User: The target is Carrier domain-containing protein.

Target sequence: MTADRVRAIWCRELQRDDIMPDDDFFALGGDSLIMVRIQGAFIEELGAEVLMDQLFLHPTVGSIAAYIDSRAALAP

Starting minibinder: SLEAELKYKQIILKRLIKMQVQLEKALIKWKASNSPQDKRLEVRAEAFLKDIKKNIKKTIIEIKELKKQIKNQ

Predicted starting complex, target first:
Amino acid sequence: MTADRVRAIWCRELQRDDIMPDDDFFALGGDSLIMVRIQGAFIEELGAEVLMDQLFLHPTVGSIAAYIDSRAALAP
Amino acid sequence: SLEAELKYKQIILKRLIKMQVQLEKALIKWKASNSPQDKRLEVRAEAFLKDIKKNIKKTIIEIKELKKQIKNQ
């Protein structure tokens, strides 16, 4: 499931194992260095390019995973 | 190795600069909006943009130091 893969990336980069699907990246203390690693991991591990406006609109594991799935459904 | 670390920092710098550009574009859009949701996004984005700029400066300094260390090998 995309959400499980997103959670695994966030747990690794934020160095936490207690992240819930509705936890907000910014409230968890995520900074720009952590965010740049997460965006890179989305590309390299999920094949998903997620721009900054979408990360701000979808700041939780659950919401960004749903966004990624919605983009995969529209791709050729 | 110092060379591998330098390459990594250069990649991080390029990605931070791309993030800055993307967020500045989003800020233009959110600042033009009267939506309360877009206003909350603007406030969060302005704070995050300051963090991006800080880390760009820090990363540039780190790159300069790595280049100096490599030269002195």

Expert: All structures and binding outcomes here are computed, not measured.

User: Round one changes binder leucine 23 to tyrosine, tryptophan 30 to leucine and aspartate 51 to asparagine. Where does this stand against the starting template?

Expert: Far behind in predicted binding, so the template stays. Trp30 rests on target Asp53 and Phe56, whereas Leu30 holds neither. Tyr23 adds target Met52, but binder Lys29 loses its salt bridge to target Asp53. Asn51 keeps the hydrogen bonds to target Ser32 and removes a negative charge beside target Asp31, so the harm probably lies with the other changes.

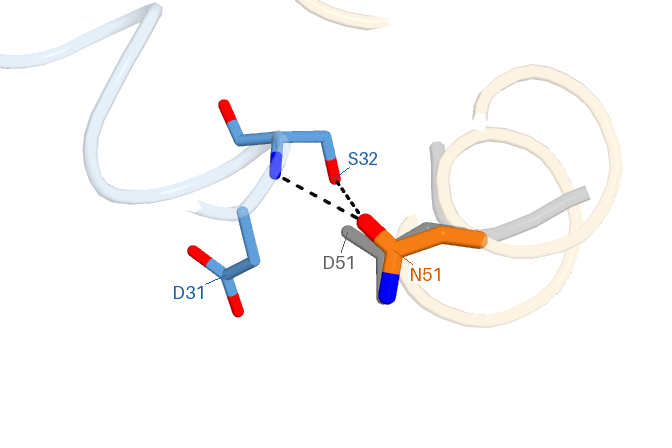
Aspartate 51 to asparagine beside target Asp31 and Ser32, with the old side chain gray, the new orange and target residues blue. Only one of the repeated predictions is pictured each time, with dashes for its possible hydrogen bonds; some don't hold up in repeat predictions, and the text doesn't count them.

User: What are glutamine 37 to arginine and isoleucine 52 to leucine likely to do to binding?

Expert: Likely nothing, and neither is kept. Arg37 gains contact with target Leu57, while Leu52, similar in size and character to isoleucine, still meets target Ser32.

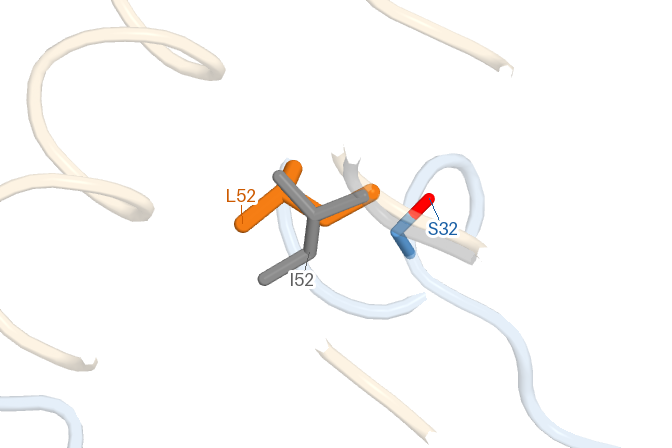
Isoleucine 52 to leucine beside target Ser32.

User: Do arginine 15 to glycine and leucine 23 to phenylalanine make the association less stable?

Expert: Yes, it is predicted to be less stable, so both are dropped. Gly15 gives up a salt bridge to target Glu44 and most contact with target Val36. Phe23 reaches beyond target Phe56 to Met52 and Asp53, but binder Ala26 and Lys29 lose that aspartate, perhaps displaced by the ring.

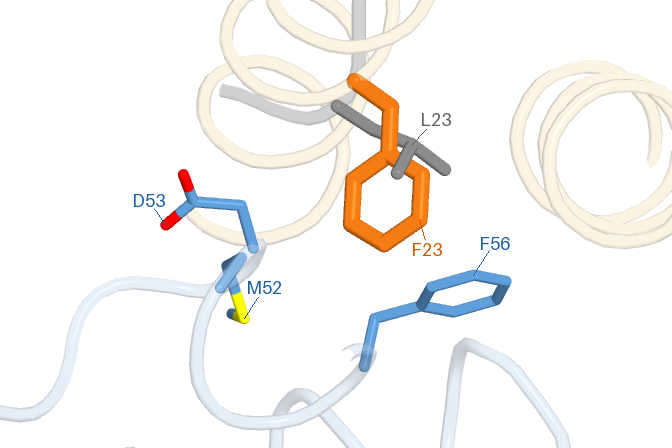
Leucine 23 to phenylalanine beside target Met52, Asp53 and Phe56.

User: Characterise the outcome of alanine 26 to leucine, leucine 41 to methionine and arginine 44 to valine.

Expert: Impaired binding is predicted, and the template stands. Leu26 still touches target Asp53, but Met41 loses target Leu57. Val44 keeps target Phe26 and Phe56 yet cannot replace arginine's salt bridge to target Asp24.

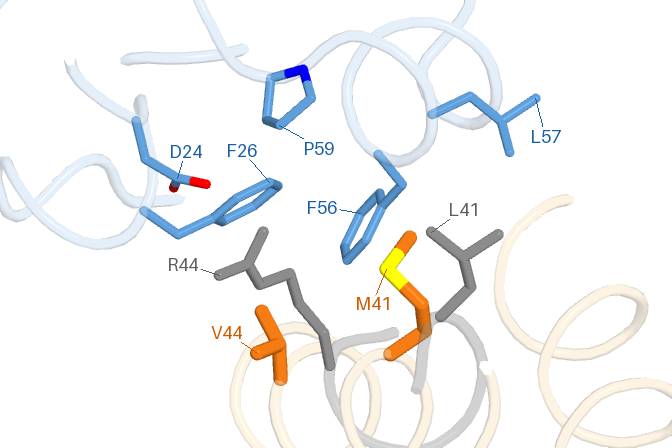
Arginine 44 to valine and leucine 41 to methionine near target Asp24, Phe26, Phe56 and Leu57.

User: Where do methionine 19 to leucine, glutamate 46 to isoleucine and aspartate 51 to asparagine leave the design?

Expert: Ahead in predicted binding, making it the new template. Leu19 keeps target Met35 and Met52 but loses Ser32 and Val36. Position 46 has no lasting target contact either way. Asn51 still hydrogen-bonds to target Ser32 without repelling target Asp31. That relief is a plausible cause, though no change is tested alone.

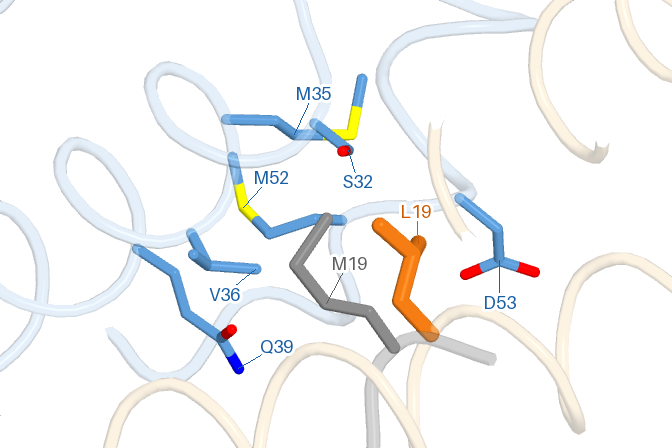
Methionine 19 to leucine among target Ser32, Met35, Val36 and Met52.

User: What are arginine 15 to threonine, leucine 16 to isoleucine and phenylalanine 48 to histidine likely to do?

Expert: Likely diminish binding greatly, so none carries forward. Thr15 retains target Val36, while Ile16 trades target Ser32 and Val36 for Leu33. His48 loses target Ser32, and its more polar ring probably suits the greasy target residues Phe26, Met35 and Phe56 less well.

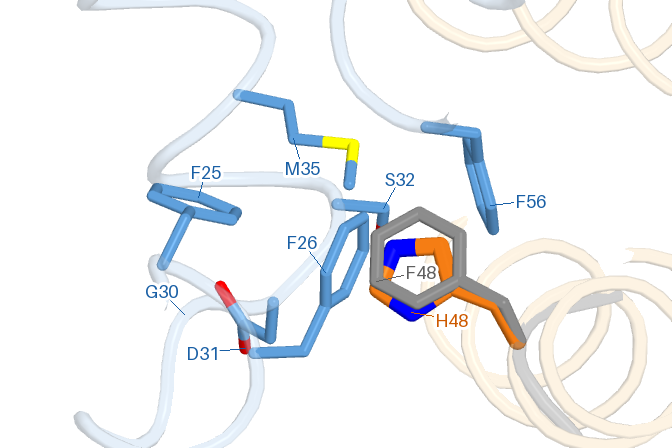
Phenylalanine 48 to histidine among target Phe26, Asp31, Ser32, Met35 and Phe56.

User: Do leucine 19 to phenylalanine, glutamine 22 to aspartate and isoleucine 52 to valine destabilise the association?

Expert: Yes, the modelled association is much less stable, and the template stays. Phe19 adds target Val36 and Phe56, and Val52 keeps target Ser32. Asp22 touches target Met52, whereas glutamine touches target Asp53. The contacts alone don't explain the drop, although a new negative charge near that aspartate may hurt.

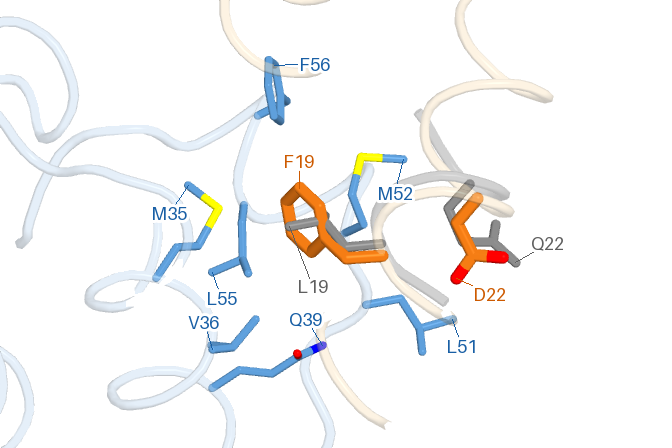
Leucine 19 to phenylalanine and glutamine 22 to aspartate near target Met35, Val36, Met52 and Phe56.

User: Characterise the outcome of isoleucine 12 to tyrosine and asparagine 55 to phenylalanine.

Expert: Severely impaired binding is predicted, so both are discarded. In the template, Ile12 touches target Val36, and Asn55 hydrogen-bonds to target Ser32, which a phenylalanine side chain cannot do. The variant cannot be placed reliably, leaving its contacts unknown.

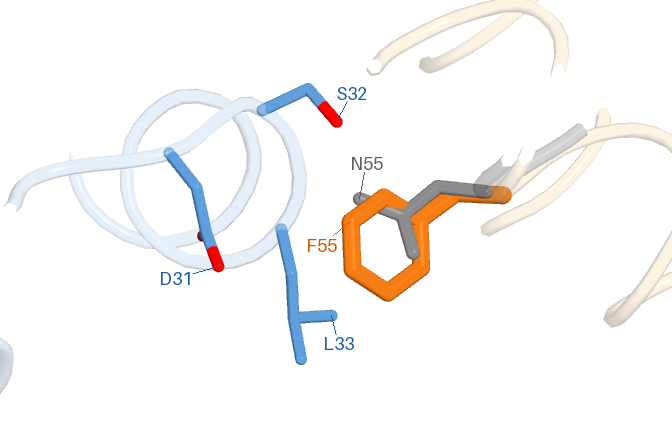
Asparagine 55 to phenylalanine near target Asp31, Ser32 and Leu33.

User: Where does the variant with arginine 15 to glycine and leucine 23 to asparagine stand?

Expert: Ahead in predicted binding, and it becomes the template. Gly15 only grazes target Val36, which arginine lies against, and Asn23 shifts from target Phe56 to Met52. Binder Leu19 gains target Ser32 and Val36, and binder Gln22 hydrogen-bonds to target Gln39, suggesting the helix seats better. Gly15 also appears in round three's setback, so its context seems to matter.

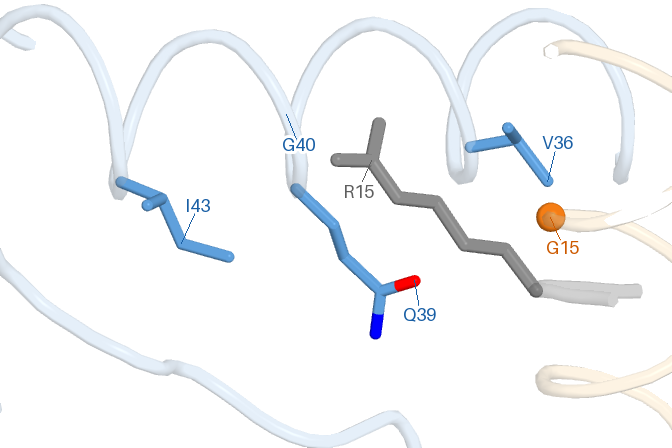
Arginine 15 to glycine near target Val36, Gln39, Gly40 and Ile43.

User: What are leucine 16 to glutamate and asparagine 55 to lysine likely to do?

Expert: Likely weaken binding sharply, so the template holds. Leu16 covers target Ser32 and Val36, and Asn55 hydrogen-bonds to target Asp31 and Ser32. Charged replacements may suit neither role, but no dependable arrangement emerges to confirm that.

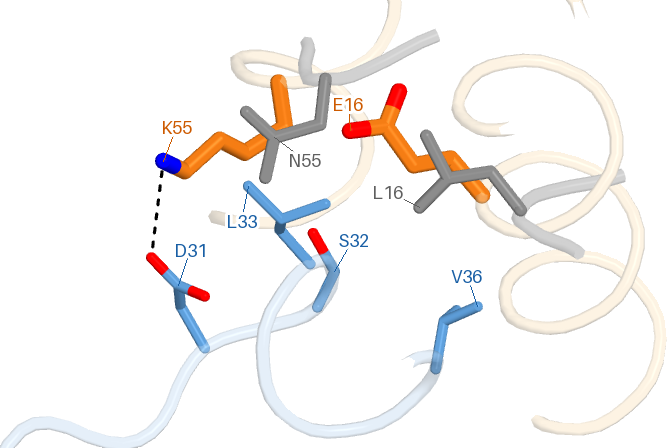
Leucine 16 to glutamate and asparagine 55 to lysine near target Asp31, Ser32, Leu33 and Val36.

User: Do asparagine 23 to leucine and leucine 41 to tryptophan make the association less stable?

Expert: Yes, far less stable in the prediction, and neither is kept. Leu23 returns from target Met52 to Phe56. Trp41 keeps target Leu57 but loses Phe56, possibly being too bulky for leucine's place. Binder Trp30 also loses target Met52.

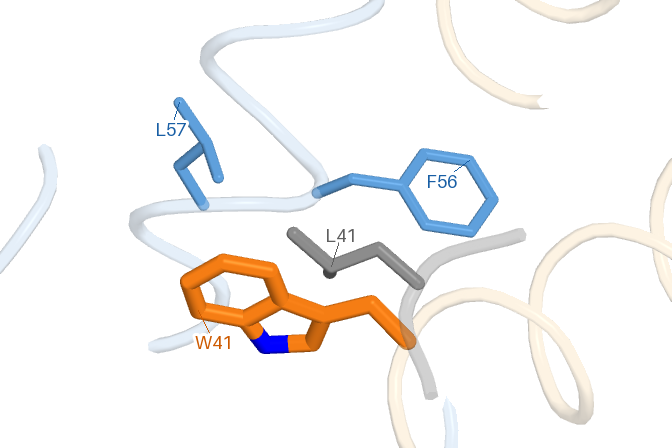
Leucine 41 to tryptophan beside target Phe56 and Leu57.

User: Characterise the outcome of leucine 19 to tryptophan, leucine 41 to tryptophan and arginine 44 to leucine.

Expert: Greatly impaired binding is expected, leaving the template unchanged. With no trustworthy structure, the reasons are inferred: Trp19 may overfill leucine's site between target Met35, Val36 and Met52, Trp41 may crowd target Phe56, and Leu44 cannot pair with target Asp24.

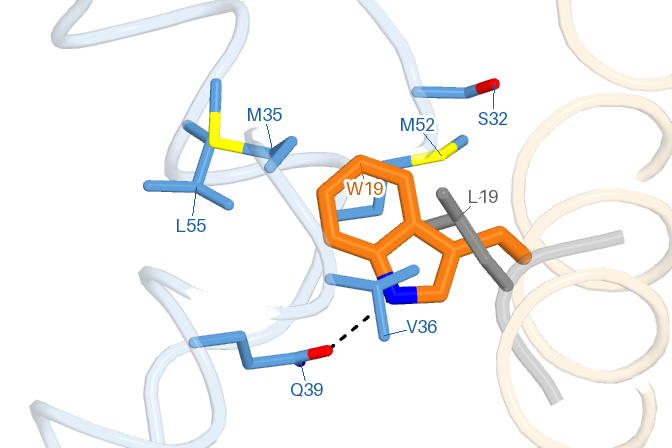
Leucine 19 to tryptophan near target Ser32, Met35, Val36 and Met52.

User: Where do leucine 16 to glycine, lysine 29 to leucine and phenylalanine 48 to tyrosine put the design?

Expert: Far behind in computed binding, so all are dropped. Gly16 lets go of target Ser32 and Val36, and Leu29 forfeits the salt bridge to target Asp53. Tyr48 retains target Ser32 and Met35 but loses Phe26, Asp31, Met52 and Phe56, perhaps because its hydroxyl fits that largely nonpolar site poorly.

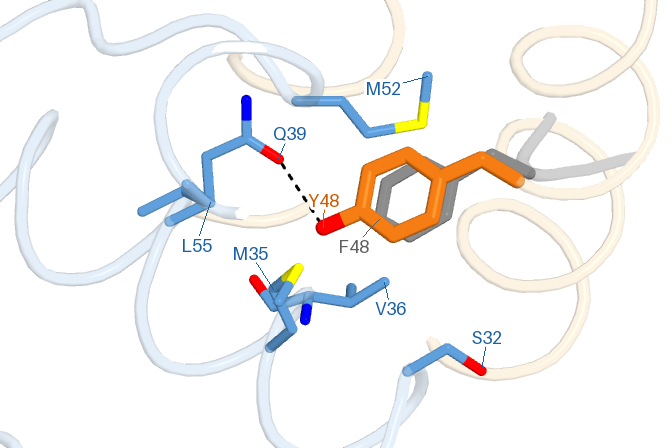
Phenylalanine 48 to tyrosine near target Ser32 and Met35, with the old binder overlaid on the new pose.

User: What are leucine 16 to tyrosine and tryptophan 30 to asparagine likely to do?

Expert: Likely reduce binding steeply, and the template remains. The binder sits differently, with Tyr16 on target Met52 and Phe56 instead of Ser32 and Val36. Asn30 loses tryptophan's hold on target Met52, Asp53 and Phe56. As in round one, the large ring looks like an anchor.

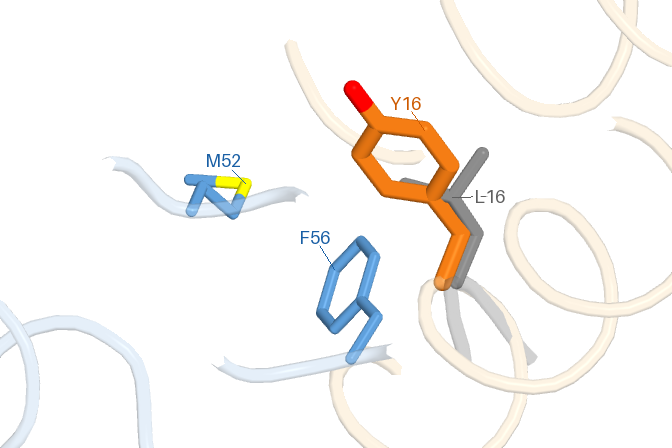
Leucine 16 to tyrosine beside target Met52 and Phe56, with the old binder overlaid on the new pose.

User: Do leucine 19 to valine and asparagine 23 to isoleucine destabilise the association?

Expert: Yes, a large loss of stability is predicted, so neither stays. The shorter Val19 reaches only target Met52, giving up Ser32, Met35 and Val36. Ile23 adds target Phe56, while binder Trp30 loses target Met52.

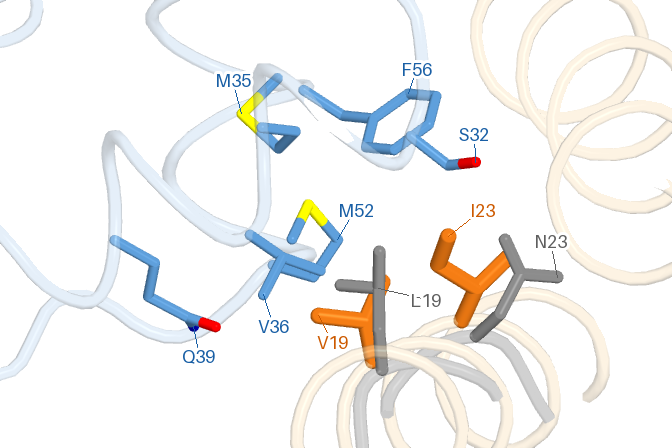
Leucine 19 to valine and asparagine 23 to isoleucine near target Met35, Val36, Met52 and Phe56.

User: Characterise the outcome of leucine 19 to glutamate and phenylalanine 48 to glutamine.

Expert: Heavily impaired binding is predicted, and the template is retained. Both original side chains press against target Ser32, Met35 and Met52. Neither polar replacement keeps a stable contact and the binder shifts, probably because the interface's hydrophobic centre is gone.

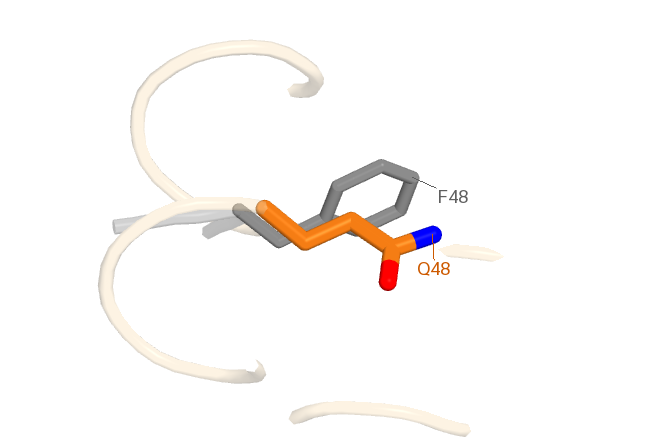
Phenylalanine 48 to glutamine, with the old binder overlaid on the new pose and no target residue close enough to draw.

User: Where does the variant with asparagine 23 to isoleucine and alanine 45 to leucine stand?

Expert: Far behind in predicted binding, so it is set aside. Ile23 moves from target Met52 to Asp53 and Phe56, and Leu45 leans on the same phenylalanine, which alanine only brushes. Binder Trp30 trades target Met52 and Asp53 for Leu57, suggesting the added bulk displaces it.

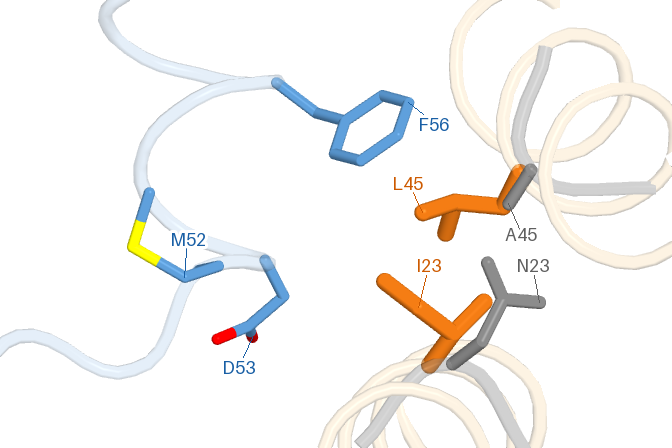
Asparagine 23 to isoleucine and alanine 45 to leucine near target Met52, Asp53 and Phe56.

User: Which design is best overall, and what does this target want?

Expert: The round-nine template, predicted to bind far better than the start: SLEAELKYKQIILKGLIKLQVQNEKALIKWKASNSPQDKRLEVRAIAFLKNIKKNIKKTIIEIKELKKQIKNQ

It carries arginine 15 to glycine, methionine 19 to leucine, leucine 23 to asparagine, glutamate 46 to isoleucine and aspartate 51 to asparagine.

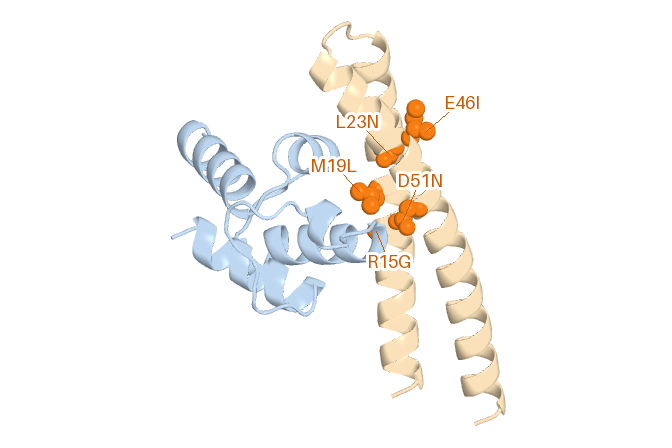
The final complex, with the target pale blue, the binder pale orange and side chains differing from the start as orange spheres.

Because the changes come in groups, individual roles are inferred. The predictions favor a closely fitted hydrophobic core: binder Leu16, Leu19 and Leu41, with aromatic Trp30 and Phe48, covering target Phe26, Met35, Val36, Met52, Phe56 and Leu57.

Around it they favor neutral amides on the binder: Asn51 and Asn55 at target Ser32, Gln22 at target Gln39 and Asn23 beside target Met52. Positively charged binder Lys29 and Arg44 pair with target Asp53 and Asp24 respectively.

They disfavor negative charge near target Asp31, polar or undersized replacements in the core, rings at binder positions 16, 19, 23 and 41, and extra bulk against target Phe56.